# Side-chain swaps in a nanobody designed against FlhE

The target was the flagellar protein FlhE from Yersinia enterocolitica.

Target sequence: SGSWVADDIGITQSVRGVAISAKPLQSPVALAQDNARIVSISWRYQLMSAAPDGLQVKLCTPTRCMPLEGGSGLSRGLAGEAAATQLTFIYFIAGKGRVNPPLQVINHQVIVNYR

Starting nanobody sequence: EVQVVESGGGLVQPGGSLRLSCAASGFTAGSYISIIGWYRQAPGNQHERVAIISRNGRAKYPDSVKGRFTISRDNAKNTGYLQMNSLKSEDTAVYYCATVFFSPGAPNEIYWGQGTQVTVSS

In silico complex, binder last:
Amino acid sequence: SGSWVADDIGITQSVRGVAISAKPLQSPVALAQDNARIVSISWRYQLMSAAPDGLQVKLCTPTRCMPLEGGSGLSRGLAGEAAATQLTFIYFIAGKGRVNPPLQVINHQVIVNYR
Amino acid sequence: EVQVVESGGGLVQPGGSLRLSCAASGFTAGSYISIIGWYRQAPGNQHERVAIISRNGRAKYPDSVKGRFTISRDNAKNTGYLQMNSLKSEDTAVYYCATVFFSPGAPNEIYWGQGTQVTVSS
Repeated sequence: SGSWVADDIGITQSVRGVAISAKPLQSPVALAQDNARIVSISWRYQLMSAAPDGLQVKLCTPTRCMPLEGGSGLSRGLAGEAAATQLTFIYFIAGKGRVNPPLQVINHQVIVNYR
Repeated sequence: EVQVVESGGGLVQPGGSLRLSCAASGFTAGSYISIIGWYRQAPGNQHERVAIISRNGRAKYPDSVKGRFTISRDNAKNTGYLQMNSLKSEDTAVYYCATVFFSPGAPNEIYWGQGTQVTVSS
């Protein structure tokens, strides 16, 4: 068992109705075991201002996604995925038109617990 | 406790240059700055991100400052820098440094400085 942590600069989005994918996150160090699997993920994304109405955020492996409720949490929604996987934050703002102020994600982070 | 202090603001003529510094202190063992960002706010306006840099040196800039501003960091000194060249009156604002701080066993935290005034006028 073990854990790894990664974070990165978030995205900026000024329009509704268009999903934007951040640069994928992955373990900064090689995992000792090739067959390690995700047990749970603690996640956080931090915004410059209040979340716009209709903000939907999900965290995805190459094979599936889990929705994120609020700016931080702990979830087993990706349990069983490969621990060495890439994880991508995807941001979407429901509706049409511009977002003012723009969505500015300062940082997003995962802590991946695996066994 | 973590403290973030900006410096280097001031009055400069259009076309001039300034270098802002952002020094962080108060670290515990195993903690470090993950991300450094510079944001500015002029009266009546929203905050605008003008530069952001990751621990490995990847930087981003909006079009309004690209080619004129350069962010850098010295990880050994826990200090970030914003080199601002070819300054315009539109760059007049209070500039804030934000640091995203890694601490072992805890979620990242953001610490903001108090801001430094940059004024570009003849």

Every structure and binding effect described here was computed, not measured.

## Trial 1: p.Ile110Phe

The nanobody's Ile110, in CDR3, rested against target Gln46 and Ile106, and this swap replaced it with an aromatic ring. The variant was a poorer predicted binder, so the starting design remained the current lead. No reliable bound arrangement emerged, which left the cause unclear.

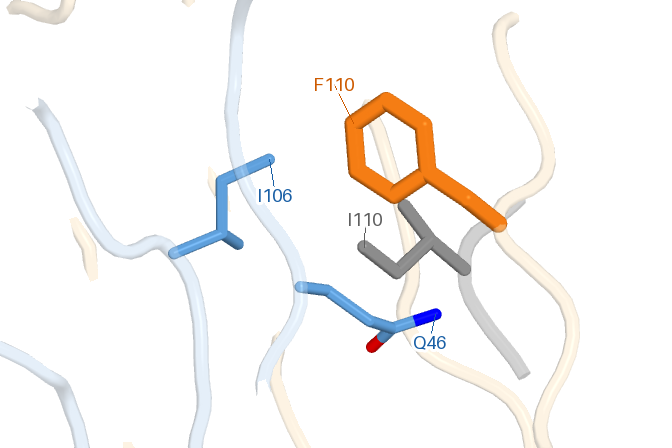
The p.Ile110Phe swap, with the old side chain in gray, the new one in orange and target Gln46 and Ile106 in blue. Throughout, dashed lines are the polar contacts of just the one model drawn; only those that persist from model to model count as bonds in the text.

## Trial 2: p.Ile35Val and p.Asn56Gly

In CDR1, Ile35 touched target Asp8, Ile9 and Asn107, while Asn56 in CDR2 had no consistent partner. Shrinking both was expected to help, and the variant became the current lead.

Val35 kept target Ile9 and Asn107 but left Asp8. Elsewhere, binder Tyr32 gained a hydrogen bond to target Asp7 as binder Asn108 lost its own. Binder Phe102 reached target Gln109, and binder Gln46 no longer leaned on target Pro101. The interface may have settled differently, though this trial could not credit either swap alone.

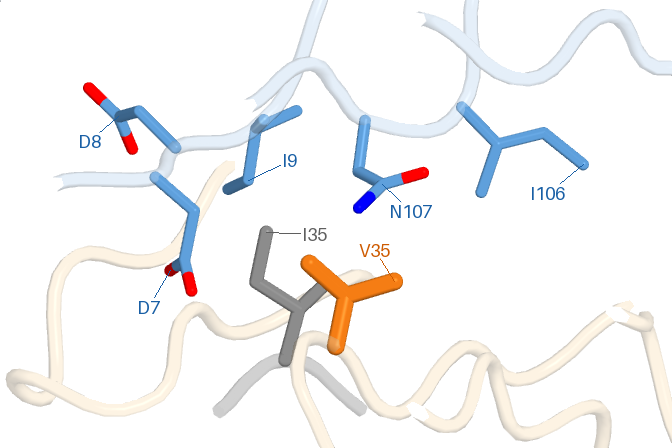
The p.Ile35Val swap with target Asp7, Asp8, Ile9, Ile106 and Asn107.

## Trial 3: p.Ile110Tyr

Tyrosine replaced binder Ile110, the neighbor of target Gln46 and Ile106. Predicted binding was essentially unchanged, and the current lead stayed.

Tyr110 touched target Ile106 but not Gln46. Binder Val100 lost contact with target Asn107, while binder Arg58 no longer held its charge close to target Lys23, so losses and gains may have cancelled. An aromatic ring was evidently tolerable here, at least in this background.

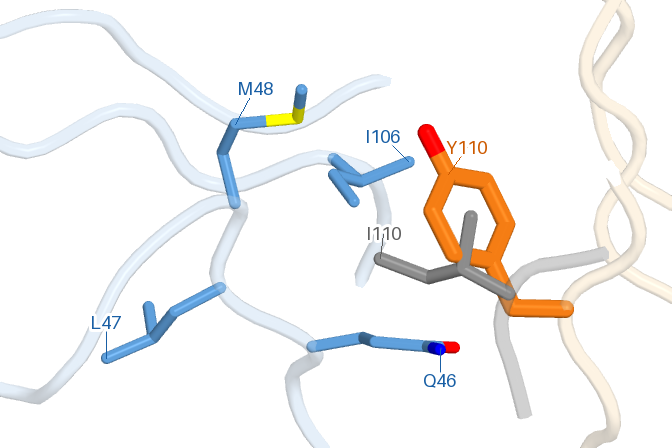
The p.Ile110Tyr swap beside target Gln46, Leu47, Met48 and Ile106.

## Trial 4: p.Ala29Ser, p.Gly105Asp and p.Ile110Glu

Neither Ala29 in CDR1 nor Gly105 in CDR3 had a lasting contact, whereas binder Ile110 met target Gln46 and Ile106. Together the swaps were expected to hurt badly, and they were dropped. The nanobody could not be placed with confidence. A carboxylate beside the target's nonpolar Ile106 may have been costly, but so may losing a flexible glycine.

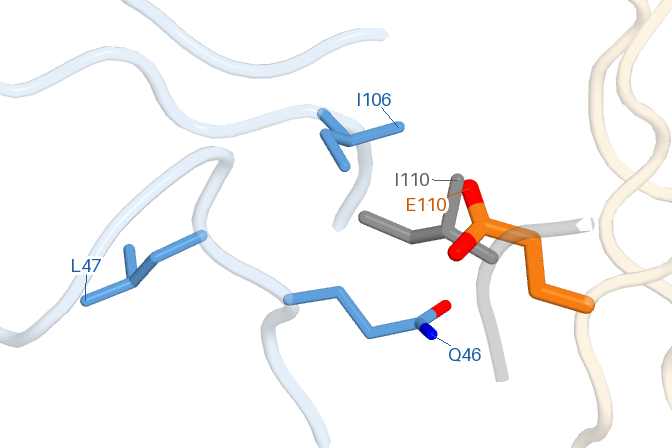
The p.Ile110Glu swap near target Gln46, Leu47 and Ile106.

## Trial 5: p.Arg58Trp, p.Lys60Leu and p.Asn108Glu

In CDR2, Arg58 formed a salt bridge with target Asp8 and lay against the target's like-charged Lys23. Binder Lys60 touched target Ile9 and hydrogen-bonded to the backbone of Gly10, while Asn108 in CDR3 leaned on target Arg44.

The result was a far poorer predicted binder and was discarded. Its contacts could not be trusted. Removing the salt bridge and the backbone hydrogen bond was a plausible cause, though the swaps' effects could not be separated.

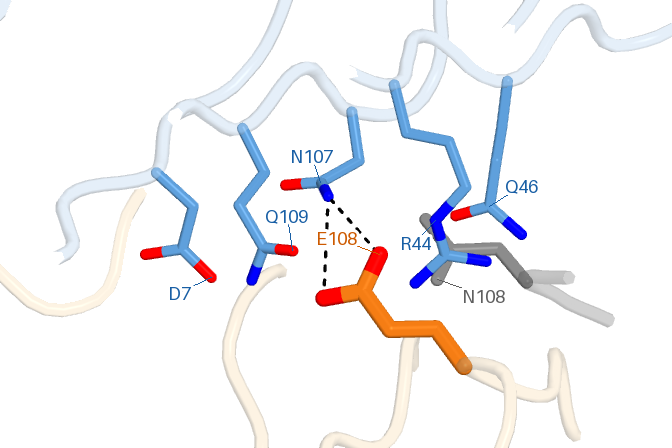
The p.Asn108Glu swap with target Asp7, Arg44, Gln46, Asn107 and Gln109.

## Trial 6: p.Asn108Lys

Binder Asn108, which lay against target Arg44, changed alone to lysine. This was expected to hurt greatly, and the current lead was kept. No dependable complex was obtained. Repulsion from the arginine was one possibility. Glutamate had also appeared here in a losing variant, albeit with other swaps, so the site may have preferred a short, neutral side chain.

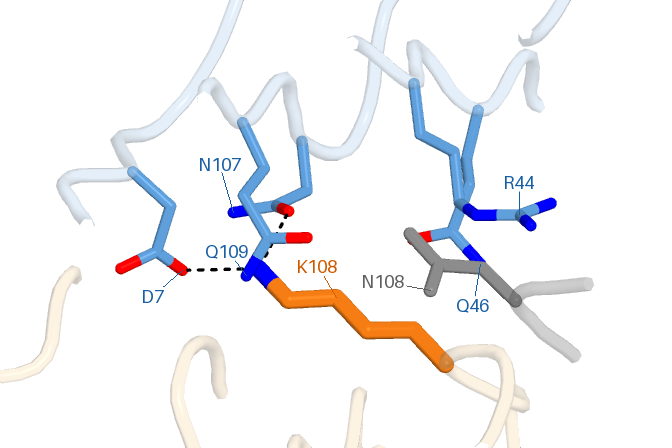
The p.Asn108Lys swap with target Asp7, Arg44, Gln46, Asn107 and Gln109.

## Trial 7: p.Lys60Phe

Phenylalanine replaced binder Lys60, which contacted target Ile9 and the Gly10 backbone. A much poorer predicted binder resulted and was set aside. Its position on the target was uncertain, but chemistry suggested a reason. Lysine offered both a carbon chain for packing and an amine for hydrogen bonding, whereas phenylalanine, like the earlier leucine, offered only packing.

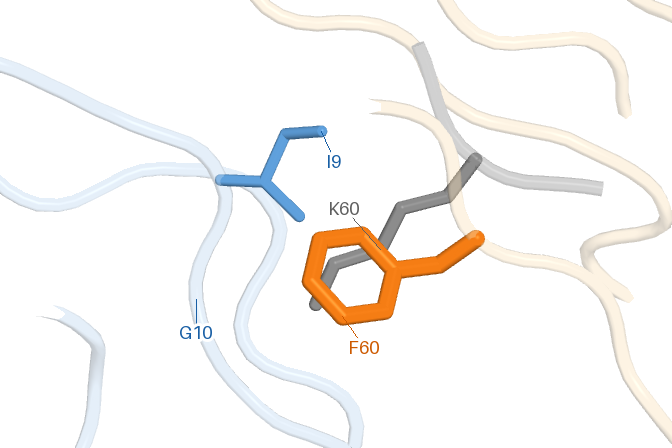
The p.Lys60Phe swap next to target Ile9 and Gly10.

## Trial 8: p.Ser34Arg, p.Ser54Lys and p.Glu109His

Ser34 in CDR1 hydrogen-bonded to target Asn107, Ser54 in CDR2 touched target Ile9, and Glu109 in CDR3 had no regular partner. The combination was expected to hurt severely and was not carried forward. No convincing binding geometry was found. Long, charged side chains may have crowded the places where the serines fitted, although no single swap could be blamed.

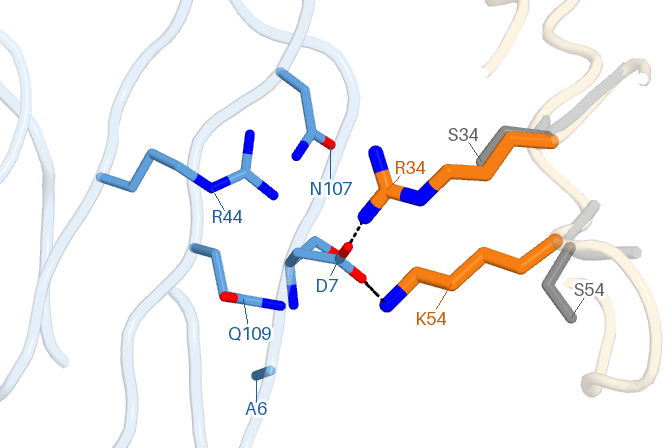
The p.Ser34Arg and p.Ser54Lys swaps, with the old binder laid onto the new pose, alongside target Ala6, Asp7, Arg44, Asn107 and Gln109.

## Trial 9: p.Val35Ile, p.Pro104Ile and p.Glu109Lys

Binder Val35, against target Ile9 and Asn107, returned to isoleucine. In CDR3, neither Pro104 nor Glu109 had engaged the target consistently. This variant was a far better predicted binder and became the current lead.

Binder Ile35 added target Ile106, binder Ile104 reached target Ile111, and binder Lys109 just grazed target Gln46. The nanobody's Asn108 and Ile110 also picked up target Gln46 and Met48, respectively. Broader packing along CDR3 may have driven the gain, but the credit belonged to the set.

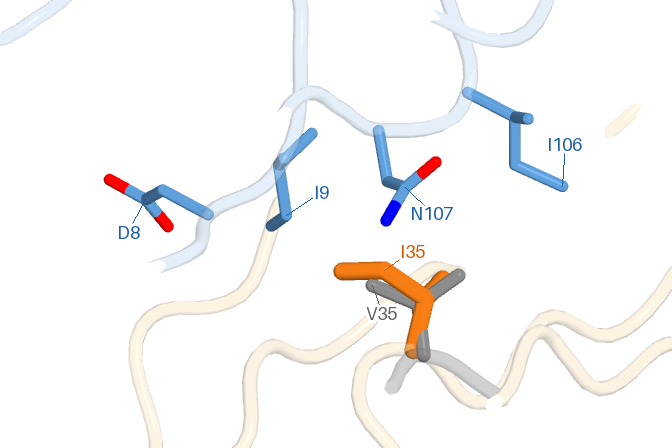
The p.Val35Ile swap among target Asp8, Ile9, Ile106 and Asn107.

## Trial 10: p.Ile52Leu and p.Arg58Lys

In CDR2, Ile52 sat against target Ile9 and Ile106, while binder Arg58 paired with target Asp8 and touched Lys23. Although conservative, the swaps were expected to hurt greatly, and the current lead stood. No trustworthy contacts could be read. The fit may have depended on isoleucine's branching, arginine's reach, or both.

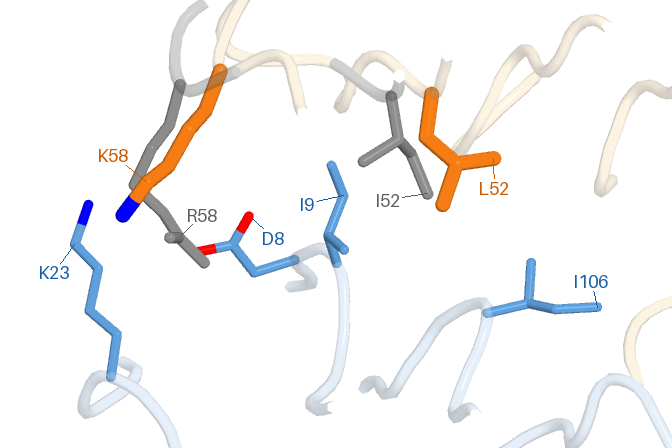
The p.Arg58Lys and p.Ile52Leu swaps with target Asp8, Ile9, Lys23 and Ile106.

## Trial 11: p.Arg58Gln, p.Val100Tyr and p.Ile110Val

Binder Arg58 contacted target Asp8 and Lys23. In CDR3, Val100 touched target Ile106 and Asn107, and binder Ile110 spanned target Gln46, Met48 and Ile106. Changing them together gave a far poorer predicted binder, which was dropped. Its placement was unresolved. A lost salt bridge, crowding by tyrosine and reduced packing by valine were all possible causes.

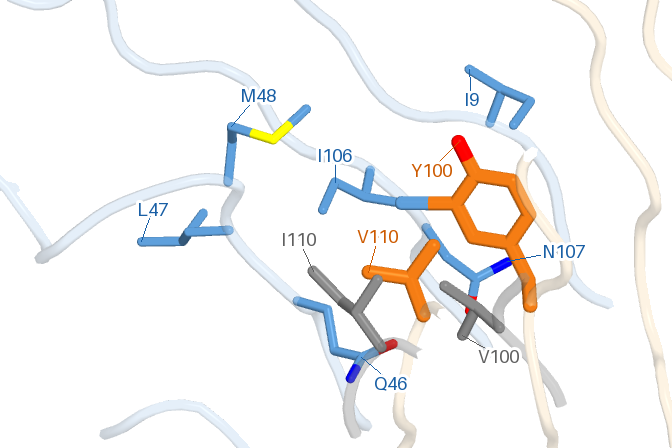
The p.Val100Tyr and p.Ile110Val swaps with target Ile9, Gln46, Leu47, Met48, Ile106 and Asn107.

## Trial 12: p.Ile104Arg

Arginine replaced Ile104, the CDR3 residue resting on target Ile111. The swap was expected to help slightly and joined the current lead. Arg104 kept that contact and added a hydrogen bond to target Ser3. Its carbon chain probably stood in for isoleucine while its tip reached a polar partner.

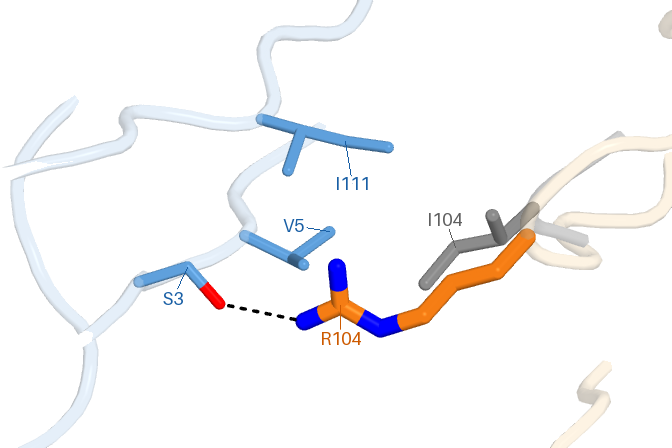
The p.Ile104Arg swap near target Ser3, Val5 and Ile111.

## Trial 13: p.Ile35Val

Binder Ile35, touching target Ile9, Ile106 and Asn107, was shortened again, this time alone. The variant was a better predicted binder and took over as the current lead.

Val35 kept the same partners, and binder Lys109 gained a backbone hydrogen bond to target Gln46. The smaller side chain may have let CDR3 settle more closely. This also suggested that trial 9 owed its gain to the CDR3 swaps rather than to the restored isoleucine.

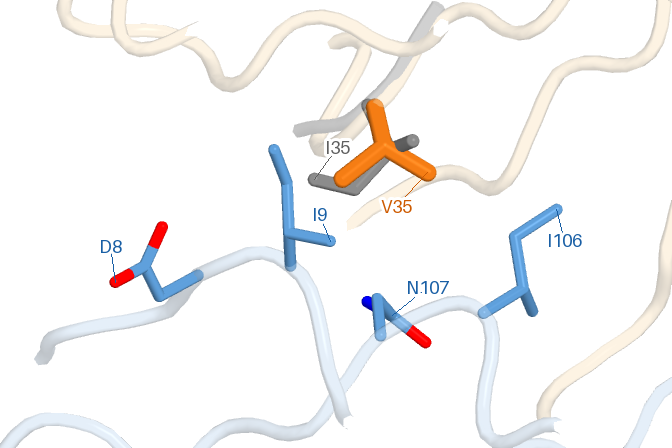
The p.Ile35Val swap among target Asp8, Ile9, Ile106 and Asn107.

## Trial 14: p.Val100Asn

Binder Val100, against target Ile106 and Asn107, became a polar asparagine. This was expected to hurt, so valine stayed.

Binder Asn100 still touched target Asn107 and now hydrogen-bonded to it, as did binder Asn108. However, binder positions 100 and 35 both lost target Ile106, binder Tyr39 lost its hydrogen bond to target Gln104, and binder Asn108 left target Arg44. The new hydrogen bonds apparently did not repay those losses.

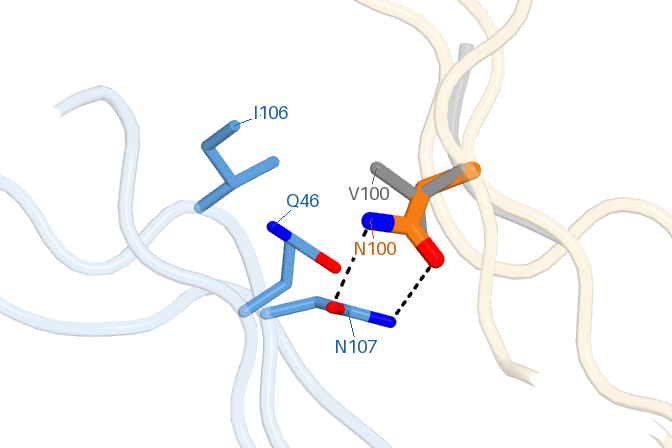
The p.Val100Asn swap beside target Gln46, Ile106 and Asn107.

## The final design and what the predictions favored

The best design came from trial 13 and was a far better predicted binder than the start, with a confidently modelled interface. It carried p.Ile35Val, p.Asn56Gly, p.Pro104Arg and p.Glu109Lys.

Final nanobody sequence: EVQVVESGGGLVQPGGSLRLSCAASGFTAGSYISVIGWYRQAPGNQHERVAIISRGGRAKYPDSVKGRFTISRDNAKNTGYLQMNSLKSEDTAVYYCATVFFSRGAPNKIYWGQGTQVTVSS

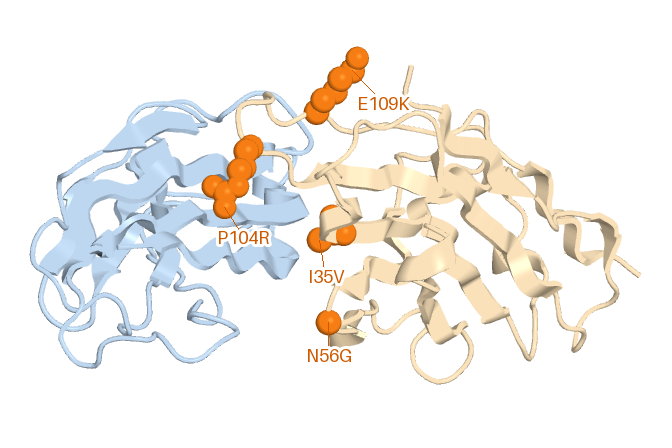
The final complex, with the target in pale blue, the binder in pale orange and side chains that differ from the start as orange spheres.

The predictions favored compact nonpolar side chains over the target's strand residues Ile9 and Ile106, supplied by binder Val35, Ile52, Val100 and Ile110. Binder Tyr39 and Trp112 covered target Met48, and binder Phe102 covered target Val5 and Ile111, though these aromatics were never varied. Binder position 104 suited a side chain that reached target Ile111, with arginine slightly ahead of isoleucine, although its bond to target Ser3 was not among the final contacts.

Around that patch, the favored design kept specific polar pairings: binder Arg58 with target Asp8, binder Lys60 with the target's Gly10 backbone, binder Tyr32 and Ser34 with target Asp7, and CDR3 along target Arg44 to Gln46.

Single swaps argued against phenylalanine at binder positions 60 and 110, lysine at 108 and asparagine at 100. Combined swaps cautioned, less specifically, against replacing binder Arg58 or Ile52, enlarging Ser34 and Ser54, or adding acidic residues at 105 and 110.